Nanobody variants against the FAD assembly factor SdhE

The nanobody covers a mostly helical face of SdhE from Hyphomonas. This surface takes in a hydrophobic stretch near the C-terminus, a neighbouring loop rich in aspartate, and an acidic patch from earlier in the chain. All structures and binding effects here are model predictions, and experiments might show something different.

Target sequence: MDARRRKLKFRAWRRGFREMDLLMGSFADQHLDTYDETELDQFEALLNLPDWEVYAWLVGQADVSDDQRSPVLDQLIAFKYAAQAG

Starting nanobody: QLQLVETGGGLVKPGGSLRLSCVVSGFTSDNTIDAWVRQAPGKELEWVSSIFSSTGKTYYEDSVKGRFTISTDNAKNTLYLQMSSLKPEDTAVYYCARLNIFSRGTYRYEFHWGQGTQVTVSS

A model of the two together, with the target as the first chain:
């Protein structure tokens, strides 16, 4: 695992909000090693956004605008629902 | 509405193969992420593999990469997981899931998942 992925996984686990820590950290642990550089950029962009904004998308309280949608965000939304369906 | 039904689970020896099927019926988007997720006894849910309907791009969790293949047959509305070189660690209930992606200026998401099929890998 390279330094970039290690750093992103570390950041994902330290959101300061238990539900987001668990969701973002678990997602990163399972998915980041499968990603190319473009997908890593997309994940990093999500980590740079305010957690309340990302959370609103994840729980369906806000629709995702075209300029903010990405394949990584789609996967994160799917991951959130799968984790909660269990 | 939308239903997903998994089949193809069972008991198999280490090194063996199984093909899981997930038949999707009801209303669905033409833009989806389809996935297989599993839960081993006493463990949390673990994502296994995903496929995007729009691009056909696939993703695999590291421990199954090279052993499992996700695919779809759109004519039959069916998602597949071909599993080979099975290991005892693959023992779990396997669920298929679909995230429908609806677009009209913005994106709205709907998630659906099946009831699971048991896979047991044992000597």
């Amino acid at each position: 695992m390279d330094a970039r992925r290690r750093k992103l996984k570390f950041r994902a686990w330290r959101r300061g909000f238990r539900e987001m820590d668990l969701l973002m950290g678990s997602f990163a642990d399972q998915h980041l090693d499968t990603y190319d550089e473009t997908e890593l950029d997309q994940f990093e962009a999500l980590l740079n956004l305010p957690d309340w904004e990302v959370y609103a998308w994840l729980v369906g309280q806000a629709d995702v605008s075209d300029d903010q949608r990405s394949p990584v965000l789609d996967q994160l939304i799917a991951f959130k629902y799968a984790a909660q369906a269990g | 509405q939308l239903q997903l039904v998994e089949t193809g689970g069972g008991l198999v020896k280490p090194g063996g193969s199984l093909r899981l099927s997930c038949v999707v019926s009801g209303f669905t988007s033409d833009n989806t992420i389809d996935a297989w997720v599993r839960q081993a006894p006493g463990k949390e849910l673990e994502w296994v593999s995903s496929i995007f309907s729009s691009t056909g791009k696939t993703y695999y969790e590291d421990s199954v990469k090279g052993r499992f293949t996700i695919s779809t047959d759109n004519a039959k509305n069916t998602l597949y997981l071909q599993m080979s070189s099975l290991k005892p660690e693959d023992t779990a209930v396997y669920y298929c899931a679909r995230l429908n992606i609806f677009s009209r200026g913005t994106y709205r998401y709907e998630f659906h998942w099946g009831q699971g099929t048991q896979v047991t890998v044992s000597s």

Numbering runs sequentially along each chain and follows no antibody scheme. Each variant is made from the baseline, the best design so far, and compared with it. The first baseline is the starting nanobody.

1. Binding-wise, the I101H+R108K variant is predicted to be severely impaired. Both edits are in CDR3, where the baseline's I101 rests against target D74 and its R108 only grazes target D63. Histidine puts a polar ring in place of an aliphatic side chain, while lysine keeps the positive charge. That makes I101H the likelier cause, though the two edits are not separated. The variant has no reliable placement on the target, so its new contacts are unknown, and the baseline stays.

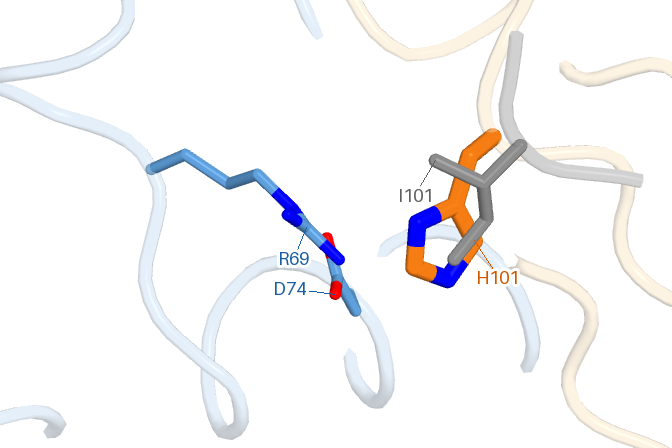
Binder edit I101H, laid onto the baseline pose, with the old side chain in gray, the new one in orange, and target R69 and D74 in blue. The close-ups each come from a single predicted structure, whose polar contacts are dashed; the description keeps to bonds found in a majority of the models.

2. What F52N+Y107H does, basically, is sharply reduce predicted binding. In the baseline, F52 of CDR2 lies across target P71, D74 and Q75. Y107 of CDR3 lines the target loop at V64, S65, D66 and R69, with a hydrogen bond to D66 and a backbone-to-backbone one to V64. Both replacements are smaller and more polar, so packing probably suffers in two places at once. No dependable bound structure emerges, and neither edit is kept.

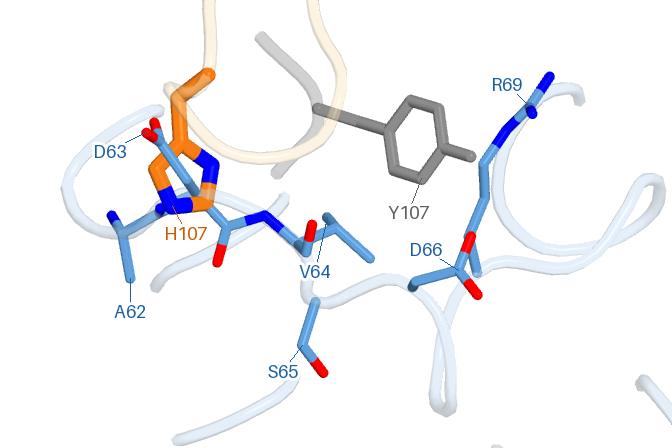
Y107H on the baseline pose, beside target A62 through D66 and R69.

3. After N31W+Y107E, the computed affinity for the target is much lower. N31 in CDR1 only brushes target R69, and tryptophan adds considerable bulk there. Glutamate at binder position 107 removes the aromatic ring and brings a negative charge toward target D66. Lost packing and repulsion are plausible causes, but the modelled complex is too uncertain to confirm them or to clear the tryptophan. The baseline is unchanged.

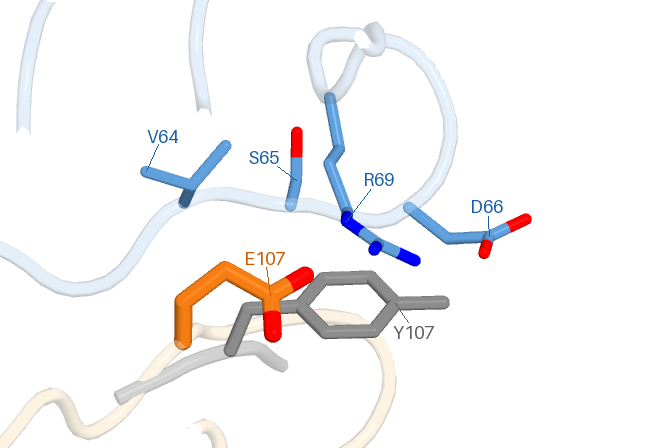
Y107E superimposed on the baseline pose, with target V64, S65, D66 and R69.

4. In predicted binding, the Y59W+Y109V variant is badly impaired. Y59 in CDR2 sits against target Y35, E39 and Q75 and hydrogen-bonds to E39. Y109 in CDR3 does a similar job against target V64, D74 and I77, bonding to D74. Each tyrosine thus offers a ring for packing and a hydroxyl suited to a carboxylate. Tryptophan is larger and holds its donor elsewhere, and valine is short with no side-chain donor, so either could be responsible. The variant finds no clear docking position and is dropped.

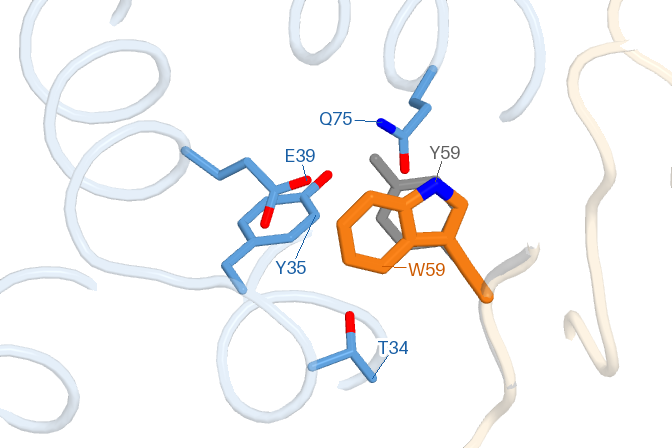
Y59W overlaid on the baseline pose, among target T34, Y35, E39 and Q75.

5. What Y109F does is cut modelled binding drastically. This lone edit keeps the ring that meets target V64, D74 and I77 and removes only the hydroxyl, yet the nanobody can no longer be placed with confidence. The natural inference is that the hydrogen bond to target D74 is an anchor, and that hydrophobic bulk cannot stand in for it. That would also fit the valine in variant 4. The baseline keeps Y109.

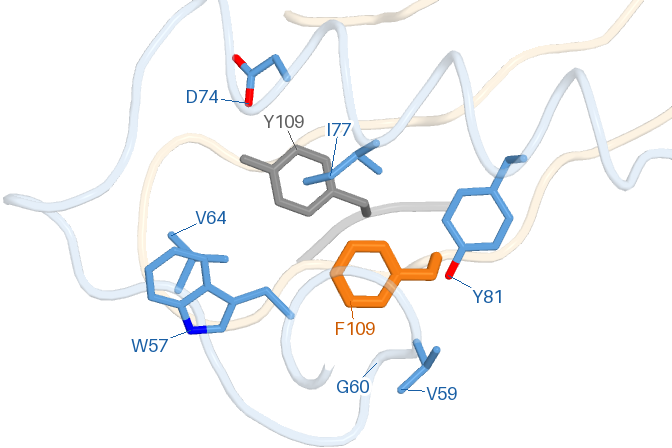
Y109F with target W57, V59, G60, V64, D74, I77 and Y81.

6. After Y109V+F111I, the expected affinity is far lower. Two CDR3 aromatics become shorter, branched residues. Binder position 109 again loses the group that can bond to target D74, and position 111 loses the ring that lies against target Y81 and A82. No trustworthy pose shows what the new residues touch. Since losing the hydroxyl at 109 is already so costly, the result says little about isoleucine at 111. Both edits are discarded.

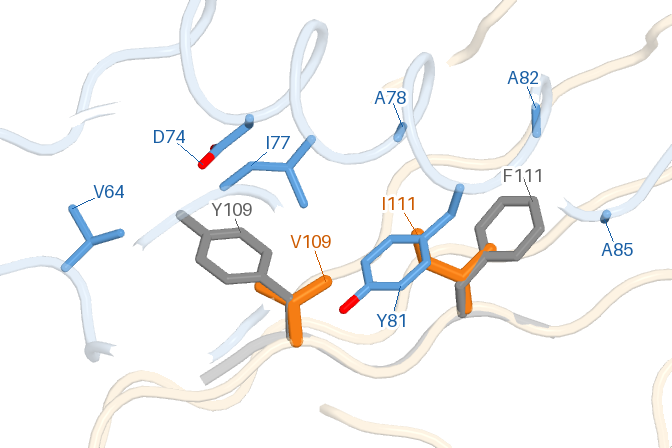
Y109V+F111I set on the baseline pose, with target V64, D74, I77, A78, Y81, A82 and A85.

7. Binding-wise, the F52H+K57D variant is computed to be greatly impaired. K57 in CDR2 forms a salt bridge with target E39, and aspartate would turn that attraction into repulsion on an acidic patch. Histidine at binder position 52 keeps a ring, but a smaller and more polar one, which may suit target P71 less well. The bound arrangement is unresolved, and the loss cannot be assigned to one edit. The baseline stands.

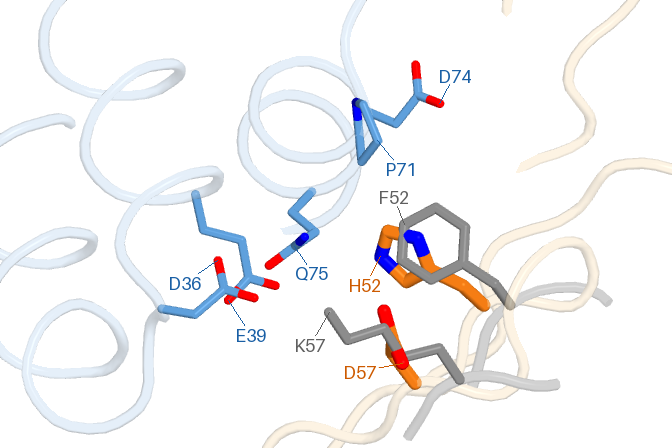
F52H+K57D near target D36, E39, P71, D74 and Q75.

8. Basically, Y59S+Y107K reduces predicted binding by a wide margin. Serine keeps a hydroxyl but is probably too short to reach target E39 or cover target Y35. Lysine might seem a good partner for target D66, but it lacks the flat face that binder Y107 lays along that loop. Any charge benefit apparently fails to offset the loss of both rings. There is no credible model of the complex, and the variant is set aside.

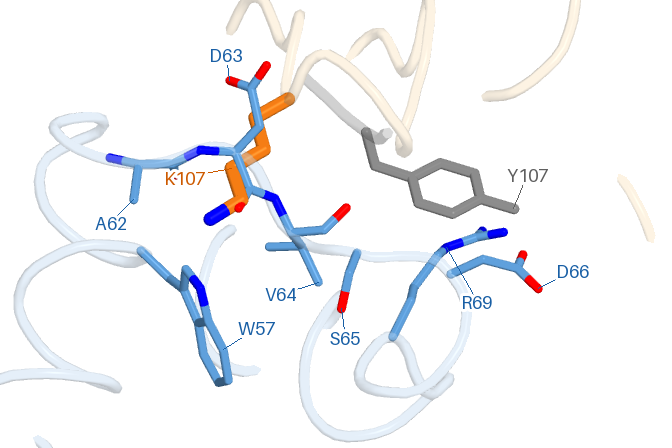
Y107K placed on the baseline pose, with target W57, A62 through D66, and R69.

9. After Y59F+F111L, modelled affinity for the target is much lower. Both edits look conservative. However, phenylalanine at binder position 59 has no hydroxyl to offer target E39, and leucine at 111 presents less surface to target Y81 and A82. The first change echoes Y109F, but here it is not isolated, and the variant's position on the target is too doubtful to interpret. Neither edit carries forward.

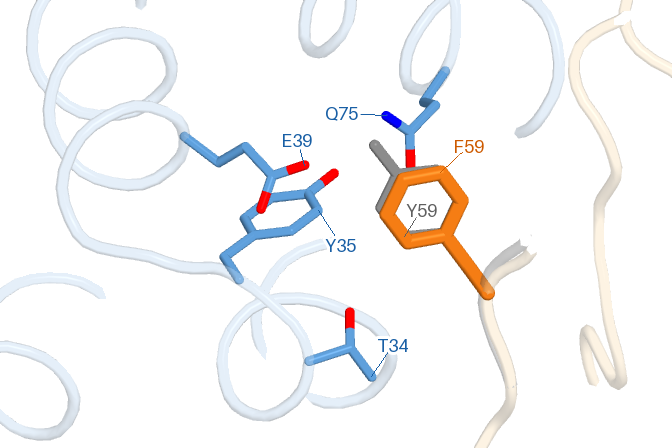
Y59F laid over the baseline pose, next to target T34, Y35, E39 and Q75.

10. The Y59R+L99W variant is heavily impaired in computed binding. L99 in CDR3 fits against target I77, A78 and Y81, a hydrophobic patch where tryptophan may be too large. Arginine at binder position 59 could in principle pair with target E39, but it gives up the tyrosine ring. With no settled pose, crowding and lost packing both remain possible explanations. The baseline holds.

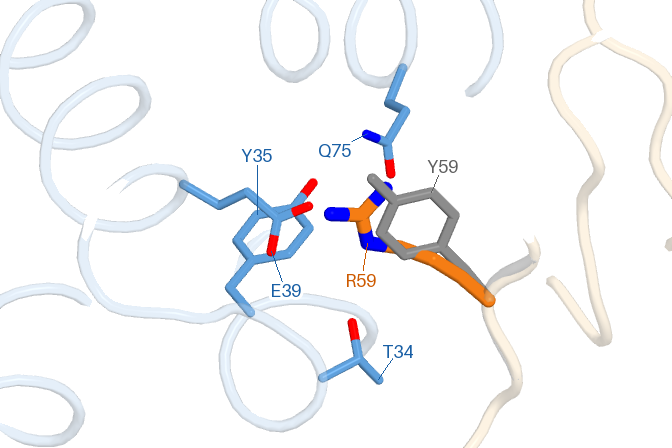
Y59R mapped onto the baseline pose, with target T34, Y35, E39 and Q75.

11. What F111Y does, on its own, is strongly reduce predicted binding. The edit adds just a hydroxyl to the ring that meets target Y81 and A82, and the complex is no longer modelled convincingly. The site may lack room for the extra atom, or a partner to compensate for burying a polar group. The smaller residues in variants 6 and 9 are consistent with a close fit for phenylalanine, although each comes with another edit. Binder F111 stays.

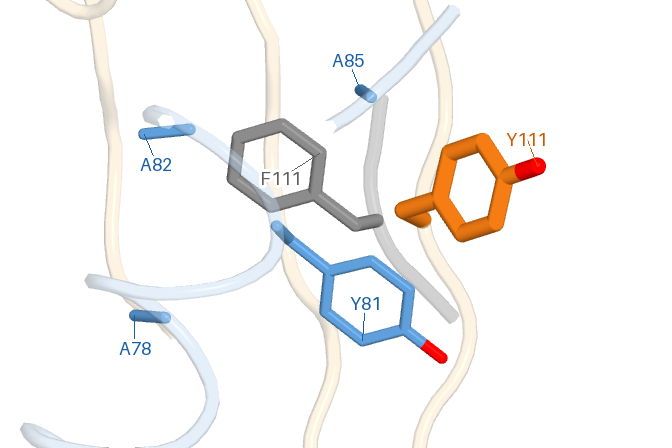
F111Y beside target A78, Y81, A82 and A85.

12. After Y107G+Y109N, the predicted affinity is far lower. Glycine strips away the side chain that covers the target loop around D66 and makes CDR3 more flexible. Asparagine can donate a hydrogen bond, but it probably cannot match tyrosine's reach to target D74 or its packing with target V64 and I77. No well-defined binding mode remains, and the edits are not kept.

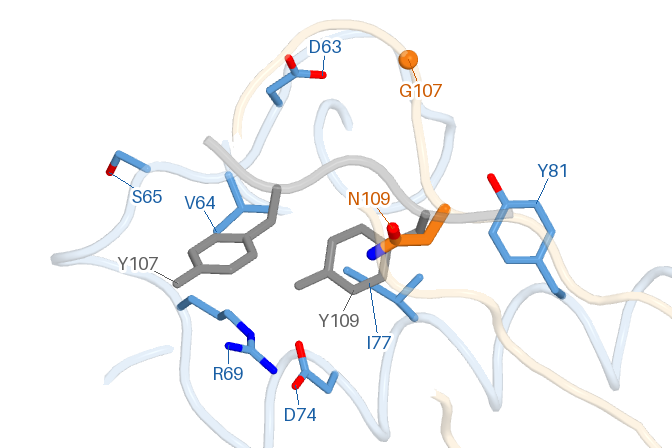
Y107G+Y109N on the baseline pose, with target D63, V64, S65, R69, D74, I77 and Y81.

13. Binding-wise, the T32Y+R104G variant is predicted to be about unchanged. Neither position 32 in CDR1 nor position 104 in CDR3 holds a lasting contact with the target, before or after the edits, which may explain why such large changes in side chain are tolerated. Elsewhere, the backbone hydrogen bond between framework W47 and target Q30 disappears with little net effect. With no clear gain, the baseline remains as it is.

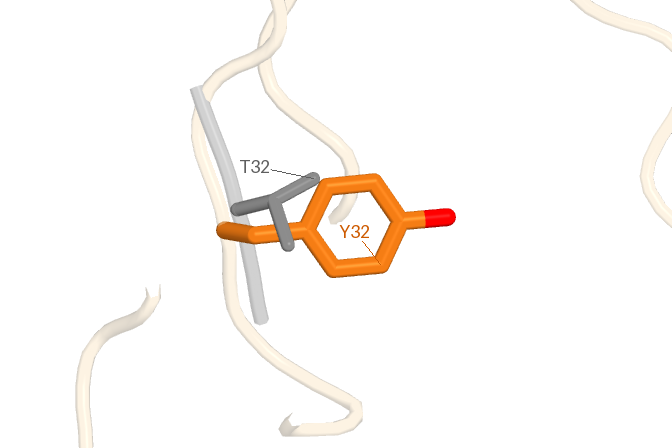
T32Y, with no target residue near enough to be drawn.

14. What S103G+R104S does, basically, is boost predicted binding. These CDR3 positions make no persistent target contact in either design, but their neighbours change partners. Binder G105 gains a backbone-to-backbone hydrogen bond with target D66, and binder I101 now leans on target R69. In exchange, binder T106 loses its hydrogen bond and packing with target D63, and binder Y107 stops packing against target V64. The smaller residues may let CDR3 bend into a better fit with the target loop, though neither edit can be credited alone. This variant becomes the baseline.

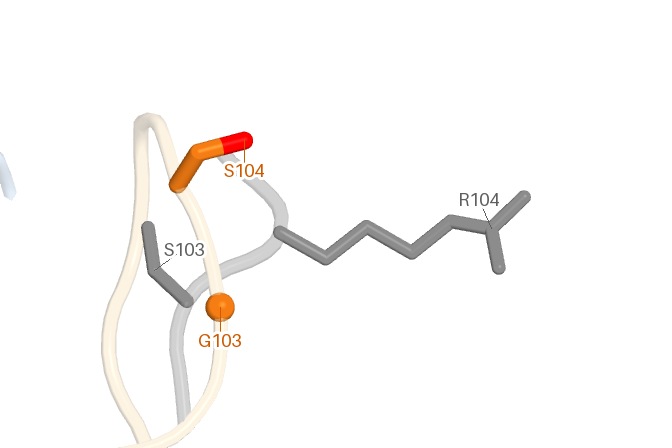
S103G+R104S, with no target residue within drawing range.

15. After G105N+Y107H, the computed affinity is much lower than that of the new baseline. Binder G105 bonds through its backbone to target D66, possibly in a conformation that a residue with a side chain adopts less easily. Binder Y107 still hydrogen-bonds to target V64 and D66 and rests against D66 and R69, a span that the shorter histidine may not cover. The pose is too uncertain to tell these effects apart, and both edits are rejected.

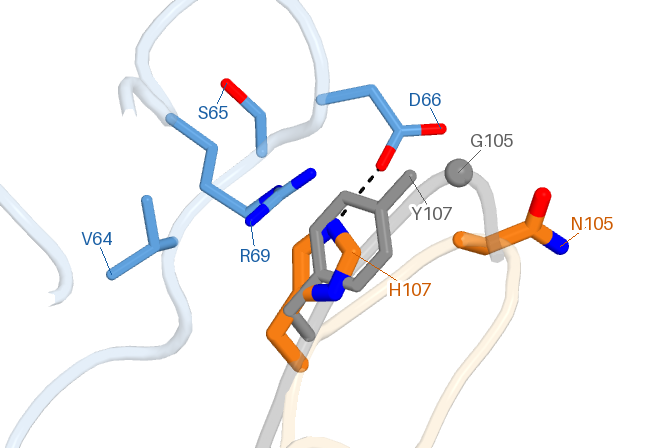
G105N+Y107H alongside target V64, S65, D66 and R69.

16. Binding-wise, the I33L variant is predicted to be greatly improved. This CDR1 residue lies against target D74 and Q75 both as isoleucine and as leucine. The new contact appears elsewhere, between binder F111 and target A78. Leucine has the same size but branches farther from the backbone, which may let the nanobody sit more snugly on the helix. The contacts alone do not explain so large a gain. I33L joins the baseline.

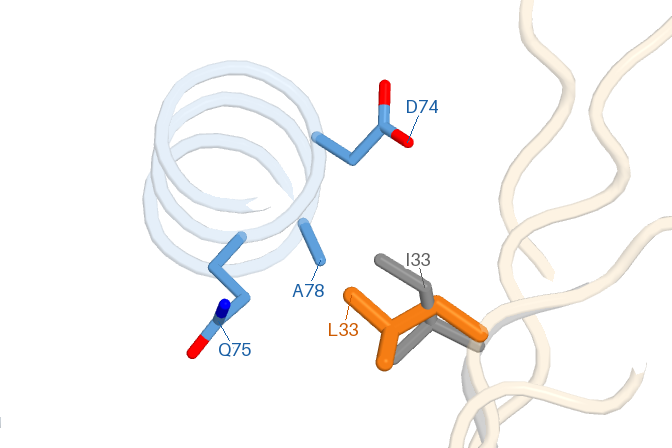
I33L with target D74, Q75 and A78.

The best design overall is the starting nanobody with I33L+S103G+R104S. It ranks far above the start in predicted binding, and its interface is modelled with confidence.

Final nanobody: QLQLVETGGGLVKPGGSLRLSCVVSGFTSDNTLDAWVRQAPGKELEWVSSIFSSTGKTYYEDSVKGRFTISTDNAKNTLYLQMSSLKPEDTAVYYCARLNIFGSGTYRYEFHWGQGTQVTVSS

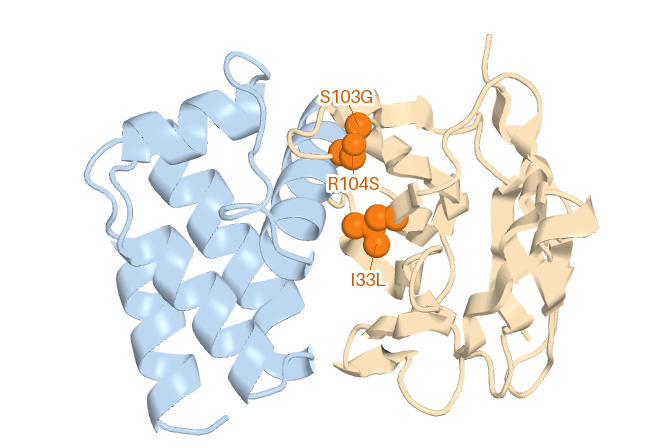
The whole final complex, with the target in pale blue, the binder in pale orange, and the side chains that differ from the start as orange spheres.

The predictions favor a binder that lays closely fitted hydrophobic side chains along target P71 through A82 and offers hydrogen-bond donors to the acidic residues in and around that stretch. The firmest evidence comes from single edits. Binder position 109 does best with tyrosine, whose hydroxyl can bond to target D74. Position 111 prefers phenylalanine to tyrosine against target A78, Y81 and A82, and position 33 prefers leucine to isoleucine against target D74 and Q75.

Paired edits give less direct support for keeping binder F52, Y59 and Y107 as they are, with aliphatic residues at 99 and 101 and glycine at 105. Small residues at 103 and 104 are favored together, apparently through the shape of CDR3. Positive charge suits the acidic edges of the site: in the final model, binder K57 forms salt bridges with target D36 and E39, and binder R108 with target D63. Framework D62 remains near the like-charged target D33, a pairing that no variant tests. The predictions argue against shrinking the contacting aromatics, placing acidic side chains opposite target E39 or D66, and treating tyrosine and phenylalanine as interchangeable.